The target is ABC-three component system middle component 1, from Gammaproteobacteria: MIIDLIHQALASHGFSKVKSNDTTGFYVREKDTAIRFAVLHRLDELMKPGDLNAAINQCAPEEFLTDPAFKKNCDLICIHHLDKLAEFKSHEEQIFEIEEDPHFYKKYVLYYSEAEVKLKPSRS

The starting antibody Fv, numbered sequentially along each chain, is: VH: QVQLQESGPGLVKPSETLSLTCTVSGFSVSDDNSHWVRQAPGKGLEWLGVILASGGTRYNTPFTSRLTISVDTSKNQFSLKLSSVTAADTAVYYCARQRNLVIAHWGQGTLVTVSS VL: EIVLTQSPDFQSVTPKEKVTITCRASQSVSIFLHWYQQKPDQSPKLLIKHASTLHSGIPSRFSGSGSGTDFTLTINSLEAEDAATYYCQQNVHGPPTFGQGTKLEIK

Predicted structure:
Amino acid sequence: MIIDLIHQALASHGFSKVKSNDTTGFYVREKDTAIRFAVLHRLDELMKPGDLNAAINQCAPEEFLTDPAFKKNCDLICIHHLDKLAEFKSHEEQIFEIEEDPHFYKKYVLYYSEAEVKLKPSRS
Amino acid sequence: QVQLQESGPGLVKPSETLSLTCTVSGFSVSDDNSHWVRQAPGKGLEWLGVILASGGTRYNTPFTSRLTISVDTSKNQFSLKLSSVTAADTAVYYCARQRNLVIAHWGQGTLVTVSS
Amino acid sequence: EIVLTQSPDFQSVTPKEKVTITCRASQSVSIFLHWYQQKPDQSPKLLIKHASTLHSGIPSRFSGSGSGTDFTLTINSLEAEDAATYYCQQNVHGPPTFGQGTKLEIK
């Protein structure tokens, strides 16, 4: 699954998963004096940024939510499936509304289709 | 340079309110979470509570009815009030700063004795 | 509430020896376990944060390891100034809690 690939990418950059459920994983990396947080979330349906923030906050560790470093250093990576990449145009405004929201998280929406996953190079 | 300093009366009578102030420098009390921790003579460390940078408070369960933590941002201070004290509240009281999910900087501590 | 159980409660040690102190959590705290040193009549001093990260200014003879429920503080070559009480602490589940402490004395 695409979520597993992104998990492995986070792990290879020193992030450790500290809490997760079926849709959402919470990660931390500490290096010297810098701390970084990441949230990997399966966004099955596009939603308003405020509803997305509430959904993530509901399952976040309280210790993250109450530490000022979390707000300053957290990326929210949302994975959104499209049947076809051409469908991006019909969802573009909703996606940009999420990514442009300045509250709580720096947000990224990664979208994919089964065709895009199947086209990923296989080398032998 | 980060510094925290506890101040207040060293002697408090039973049933009265213990009141302490932590004066901080090198950071703003509004930017970090600020904790109170105590240590009875010869015993271990006991977390009392926290005032969050956002202004909210969290108290350790045994103290929820007696403990108030507050902040005065204009003086860069946060305070502890513990009501209805008994001899069991005799301890060294520490204020401490949390940064990056860890309680990293501590005051020197102040002994408060509860005695008639 | 998370109970942290340290072992041993007390250890008498010789300088230059390797010292190992353990901390066991009653449930997983992931990497959010920290180690403090407290000398007599002094405040606690942070040594190791997030299981294994050495705090700034702490000598490299100190190290930490573990995740989940089992954690270890190691002093690779004990110095006389390391005589102190050592505490583990978690702050990821419910109220922050401390272990009961491990007192190290120099023989």

All structures and outcomes here are computed rather than measured, and come from assessing the interface of predicted complexes.

What happens when heavy-chain N33->E in CDR-H1 is combined with heavy-chain L101->N in CDR-H3?

The mutant ranks lower, so the starting Fv remains the working design. Heavy-chain N33 hydrogen-bonds to the backbone of target T66, while heavy-chain L101 rests against target F37, F64 and D67. The mutant cannot be placed reliably. Glutamate cannot donate a hydrogen bond as asparagine does, and a polar amide is a poor partner for two phenylalanines, so either substitution could be responsible.

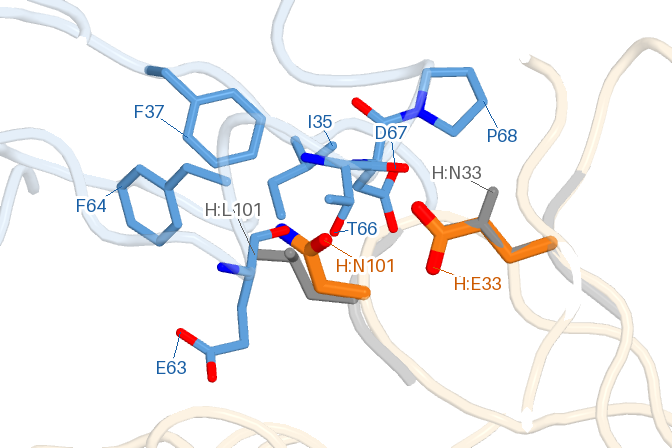
Heavy-chain N33->E and L101->N are overlaid on the earlier pose near target F37, F64, T66 and D67, with old side chains gray, new ones orange and target residues blue. Only one of the repeated predictions is pictured each time, with dashes for its possible hydrogen bonds; the text counts only contacts that most of the models share.

How does CDR-H3 respond to two aromatic residues, heavy-chain N100->Y and L101->F?

The ranking is about the same, and neither is kept. Heavy-chain position 100 trades target I35 for A69. Heavy-chain F101 retains leucine's contacts, including its backbone hydrogen bond to target D67, and adds target F70. Several light-chain contacts also shift, and light-chain K49 loses its salt bridge to target E30, so gains and losses may cancel.

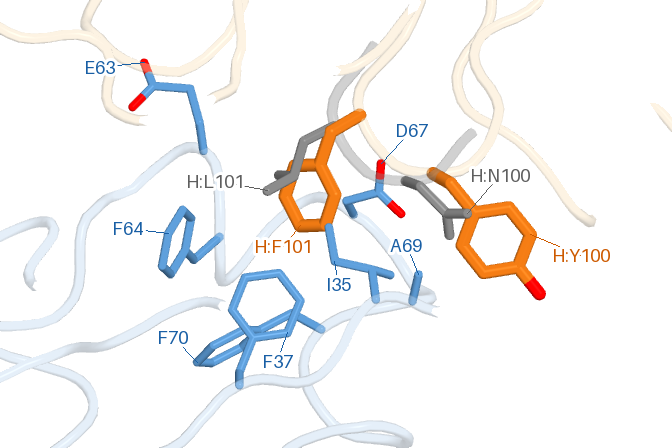
Heavy-chain N100->Y and L101->F are shown with target I35, F37, F64, A69 and F70.

What does heavy-chain N33->S do in CDR-H1?

It is computed to be unfavorable and is dropped. With no dependable pose for the mutant, the explanation is an inference: serine is polar but may be too short to reach the backbone of target T66 as asparagine does. A need for the amide's particular geometry would also fit the earlier glutamate mutant.

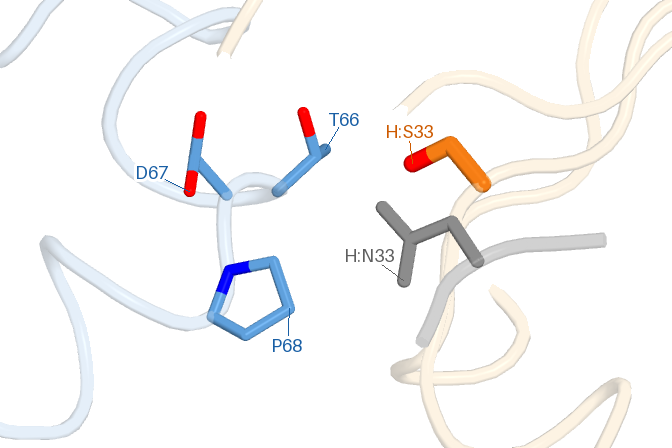
Heavy-chain N33->S appears beside target T66, D67 and P68.

And heavy-chain D31->Y, in the same loop?

By the model, this mutant is less likely to bind, so aspartate stays. Heavy-chain D31 only grazes target P68, and the tyrosine mutant has no well-defined placement. So faint a contact does not explain the decline.

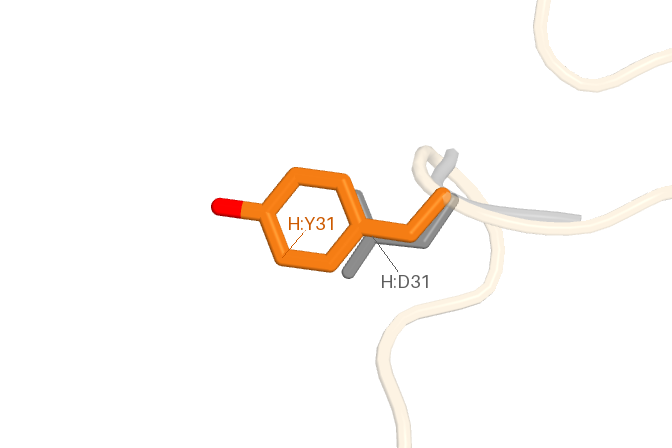
Heavy-chain D31->Y is shown with no target residue near enough to draw.

What comes of light-chain V92->F in CDR-L3?

It ranks higher and becomes the working design. Valine makes only glancing contact with target E63, whereas phenylalanine lies against target P61. Aromatic rings pair well with proline, and the longer side chain probably reaches nonpolar surface that valine cannot.

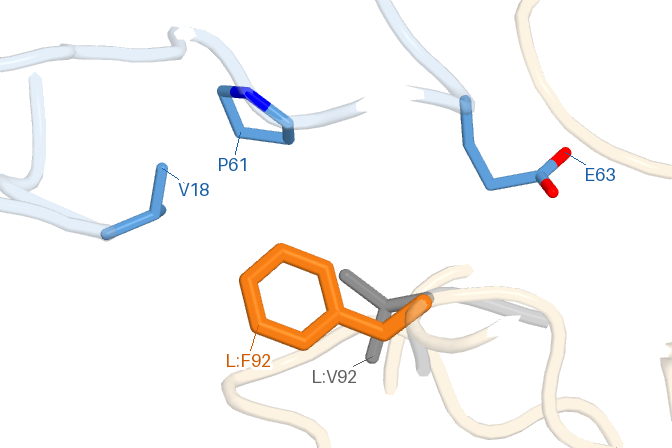
Light-chain V92->F is shown among target V18, P61 and E63.

How does light-chain K49->Y, in the framework beside CDR-L2, fare?

It is expected to reduce affinity sharply and is set aside. Lysine lies along target E30 and forms a salt bridge with it. The model finds no convincing arrangement with tyrosine, which can hydrogen-bond but has no positive charge. The lost ion pair is the likely cause, and a reminder that framework residues can belong to the interface.

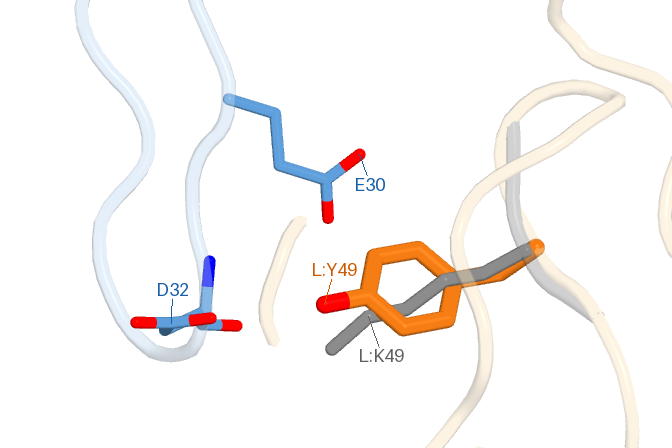
Light-chain K49->Y is overlaid on the earlier pose beside target E30 and D32.

What if heavy-chain R58->A in CDR-H2 accompanies light-chain F92->E in CDR-L3?

The pair ranks far lower, leaving the working design unchanged. Alanine cannot make arginine's salt bridge to target E62, and glutamate replaces the ring that covers target P61. The mutant's pose is uncertain, but both substitutions make the antibody more negative near an acidic stretch of the target. This mutant alone cannot separate their effects.

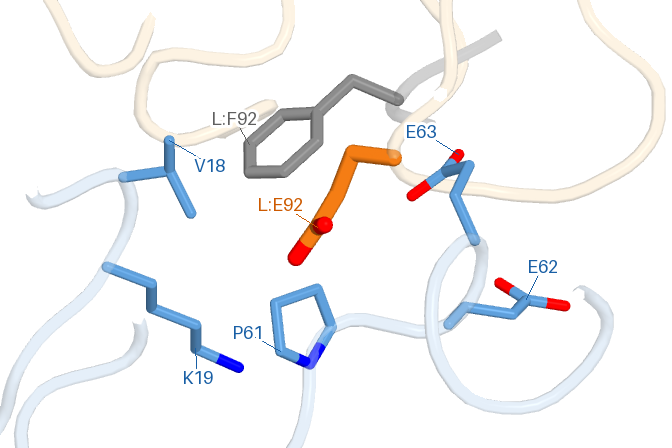
Light-chain F92->E appears with target V18, K19, P61, E62 and E63.

Does heavy-chain L52->Q in CDR-H2 change the prediction?

Hardly at all: the mutant ranks about level, and leucine is retained. Glutamine leans on target T66 just as leucine does. Threonine offers both a methyl and a hydroxyl group, which may let it accept nonpolar and polar neighbors alike.

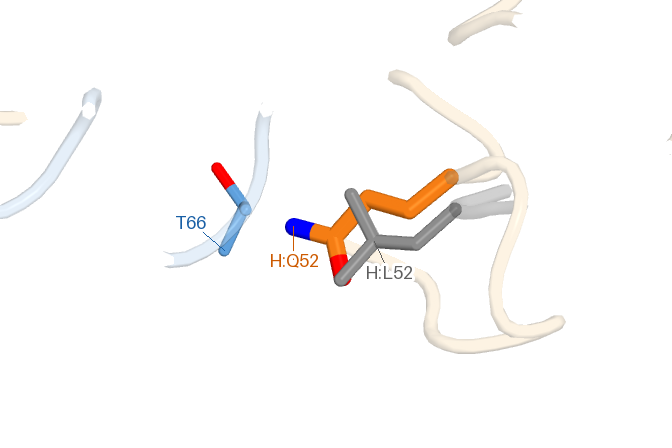
Heavy-chain L52->Q is shown next to target T66.

What about heavy-chain L52->V at that same position?

This is computed to be roughly neutral too, and is not carried forward. The smaller valine still meets target T66, and neighboring heavy-chain A53 now touches target P68. That extra contact brings no evident benefit, and the position seems tolerant of modestly sized side chains.

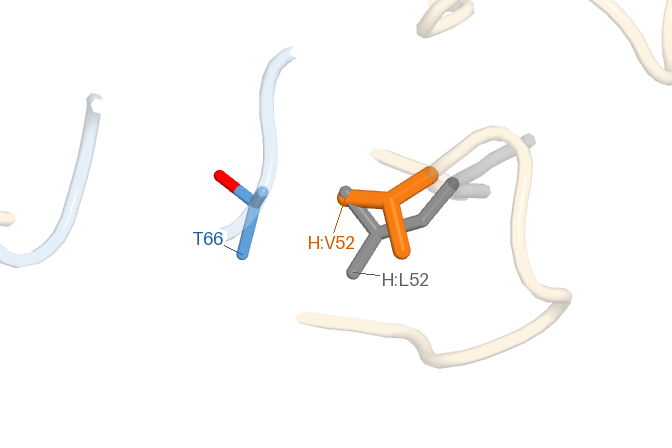
Heavy-chain L52->V is drawn with target T66.

Where do heavy-chain D31->L in CDR-H1 and N100->V in CDR-H3 leave the design?

Together they rank lower, and both are discarded. Leucine, like aspartate before it, only brushes target P68. Valine keeps asparagine's contact with target I35 and adds target A69, so the contacts do not account for the result. Replacing two polar residues with hydrophobic ones may carry a cost if they stay partly exposed, but neither can be singled out.

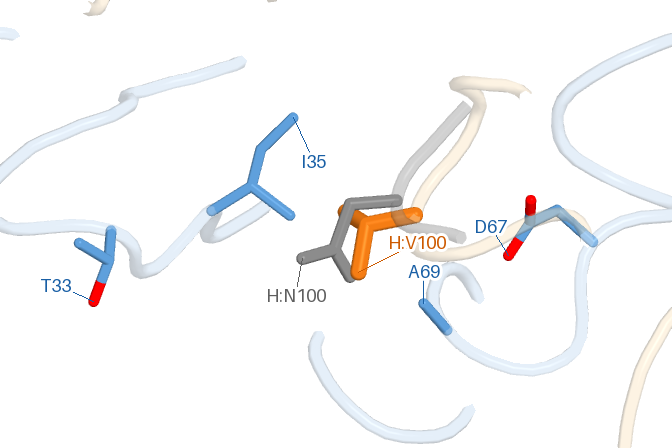
Heavy-chain N100->V is shown near target T33, I35, D67 and A69.

What is the effect of heavy-chain L52->W in CDR-H2 with heavy-chain L101->Y in CDR-H3?

The mutant is much less likely to bind, by the model, so both leucines stay. Heavy-chain L52 meets target T66, and heavy-chain L101 nestles among target F37, E63, F64 and D67. No trustworthy pose emerges for their replacements. Tryptophan may be too bulky, or tyrosine's hydroxyl may not fit where phenylalanine was tolerated in an earlier pair.

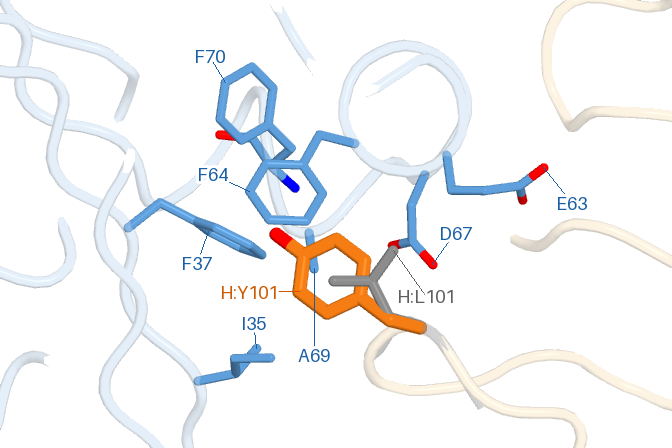
Heavy-chain L101->Y is overlaid on the earlier pose among target I35, F37, F64, D67 and F70.

How does light-chain F92->E in CDR-L3 behave by itself?

It is computed to be strongly unfavorable, and phenylalanine remains. The ring against target P61 is gone, and the model cannot settle on a bound position. A carboxylate here would plausibly be repelled by target E62 and E63. This substitution could suffice to explain the earlier result with heavy-chain R58->A, so the arginine's own contribution remains unknown.

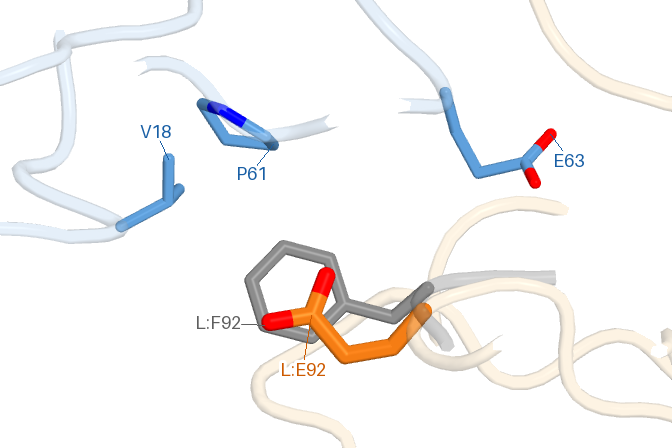
Light-chain F92->E is overlaid on the earlier pose near target V18, P61 and E63.

What follows from light-chain F32->M in CDR-L1?

It is expected to enhance affinity and joins the working design. Methionine touches target V18 and F64, as phenylalanine does, but its surroundings adjust: heavy-chain L101 gains target I35, and light-chain F92 moves from target P61 to V18. A flexible hydrophobic side chain may let these loops settle more closely than a rigid ring allows.

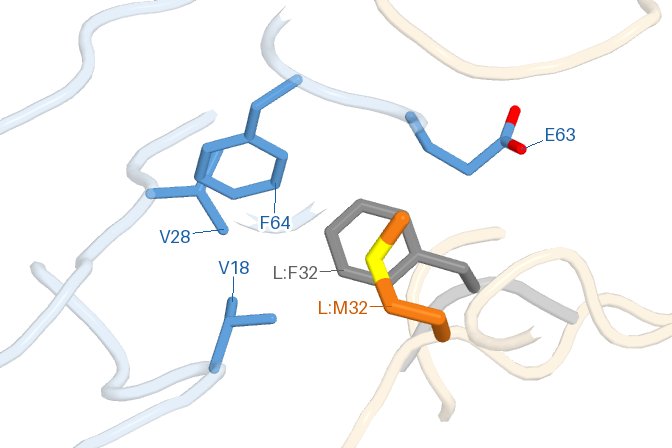
Light-chain F32->M is shown with target V18, V28, E63 and F64.

How does the same loop take light-chain S30->R?

The mutant ranks far lower, so serine is kept. Serine both touches target V18 and hydrogen-bonds to its backbone. Arginine keeps the touch but loses the bond, and light-chain M32 also loses contact with target V18. A short hydroxyl side chain appears to suit this close approach to the target's strand.

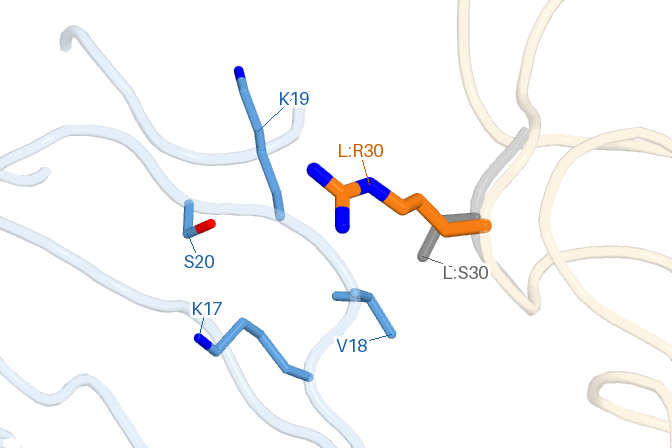
Light-chain S30->R appears alongside target K17, V18, K19 and S20.

What happens with heavy-chain N100->Y in CDR-H3 plus light-chain M32->I in CDR-L1?

A large reduction in affinity is expected, and neither is adopted. Tyrosine keeps target I35 and adds A69, but isoleucine makes no lasting contact where methionine reaches target V18 and F64. Light-chain S30 loses its hydrogen bond to target V18, light-chain I31 slips off that residue, and heavy-chain L101 leaves target I35. New contacts, including a salt bridge from heavy-chain R58 to target E63, do not compensate. The shorter, branched isoleucine is a plausible cause, though it is not tested alone.

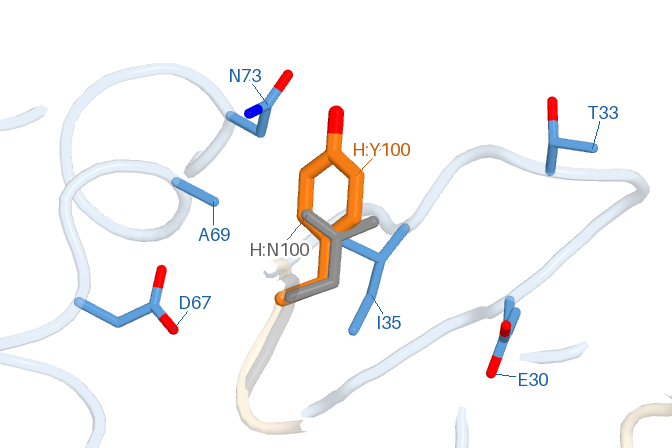
Heavy-chain N100->Y is shown among target T33, I35, D67 and A69.

What do light-chain H50->M in CDR-L2 and G94->K in CDR-L3 do together?

They rank higher, and both enter the working design. Methionine exchanges histidine's hydrogen bond to target E30 for nonpolar contact with target V28. Where glycine has no consistent partner, lysine lies against target E62 and forms a salt bridge, joining heavy-chain R58 on that glutamate. Both changes make chemical sense, and the gain could come from either or both.

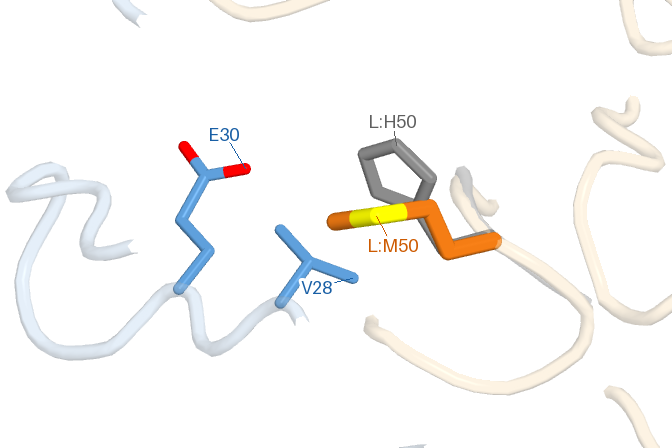
Light-chain H50->M is drawn beside target V28 and E30.

Which design ranks highest overall?

It is this last working design, carrying light-chain F32->M, H50->M, V92->F and G94->K with an unchanged heavy chain. It ranks far higher than the start, and its interface is predicted with confidence.

Its sequence is: VH: QVQLQESGPGLVKPSETLSLTCTVSGFSVSDDNSHWVRQAPGKGLEWLGVILASGGTRYNTPFTSRLTISVDTSKNQFSLKLSSVTAADTAVYYCARQRNLVIAHWGQGTLVTVSS VL: EIVLTQSPDFQSVTPKEKVTITCRASQSVSIMLHWYQQKPDQSPKLLIKMASTLHSGIPSRFSGSGSGTDFTLTINSLEAEDAATYYCQQNFHKPPTFGQGTKLEIK

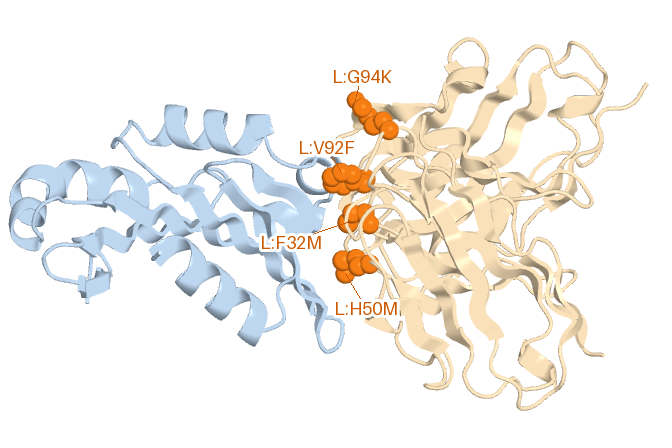
The whole final complex is shown with the target pale blue, the antibody pale orange and side chains that differ from the start as orange spheres.

What does this target want from a binder?

The predictions favor hydrophobic side chains fitted to the target's strands and the adjoining helix. Heavy-chain L101 sits against target I35, F37 and F64, flexible light-chain M32 and aromatic light-chain F92 share target V18, and light-chain M50 meets target V28.

Around them, the favored design sets positive charges against acidic residues: light-chain K49 at target E30, and heavy-chain R58 and light-chain K94 at target E62. Compact polar residues bond to the target's backbone, heavy-chain N33 at T66 and light-chain S30 at V18, while heavy-chain Q98 and the backbone of heavy-chain L101 hydrogen-bond to target D67. Heavy-chain position 52 accepts leucine, valine or glutamine.

The predictions disfavor an acid at light-chain position 92, tyrosine in place of light-chain K49 or heavy-chain D31, and the tested replacements of heavy-chain N33 and light-chain S30. On weaker evidence from paired substitutions, they also argue against isoleucine at light-chain position 32, tryptophan at heavy-chain position 52, and asparagine or tyrosine at heavy-chain position 101.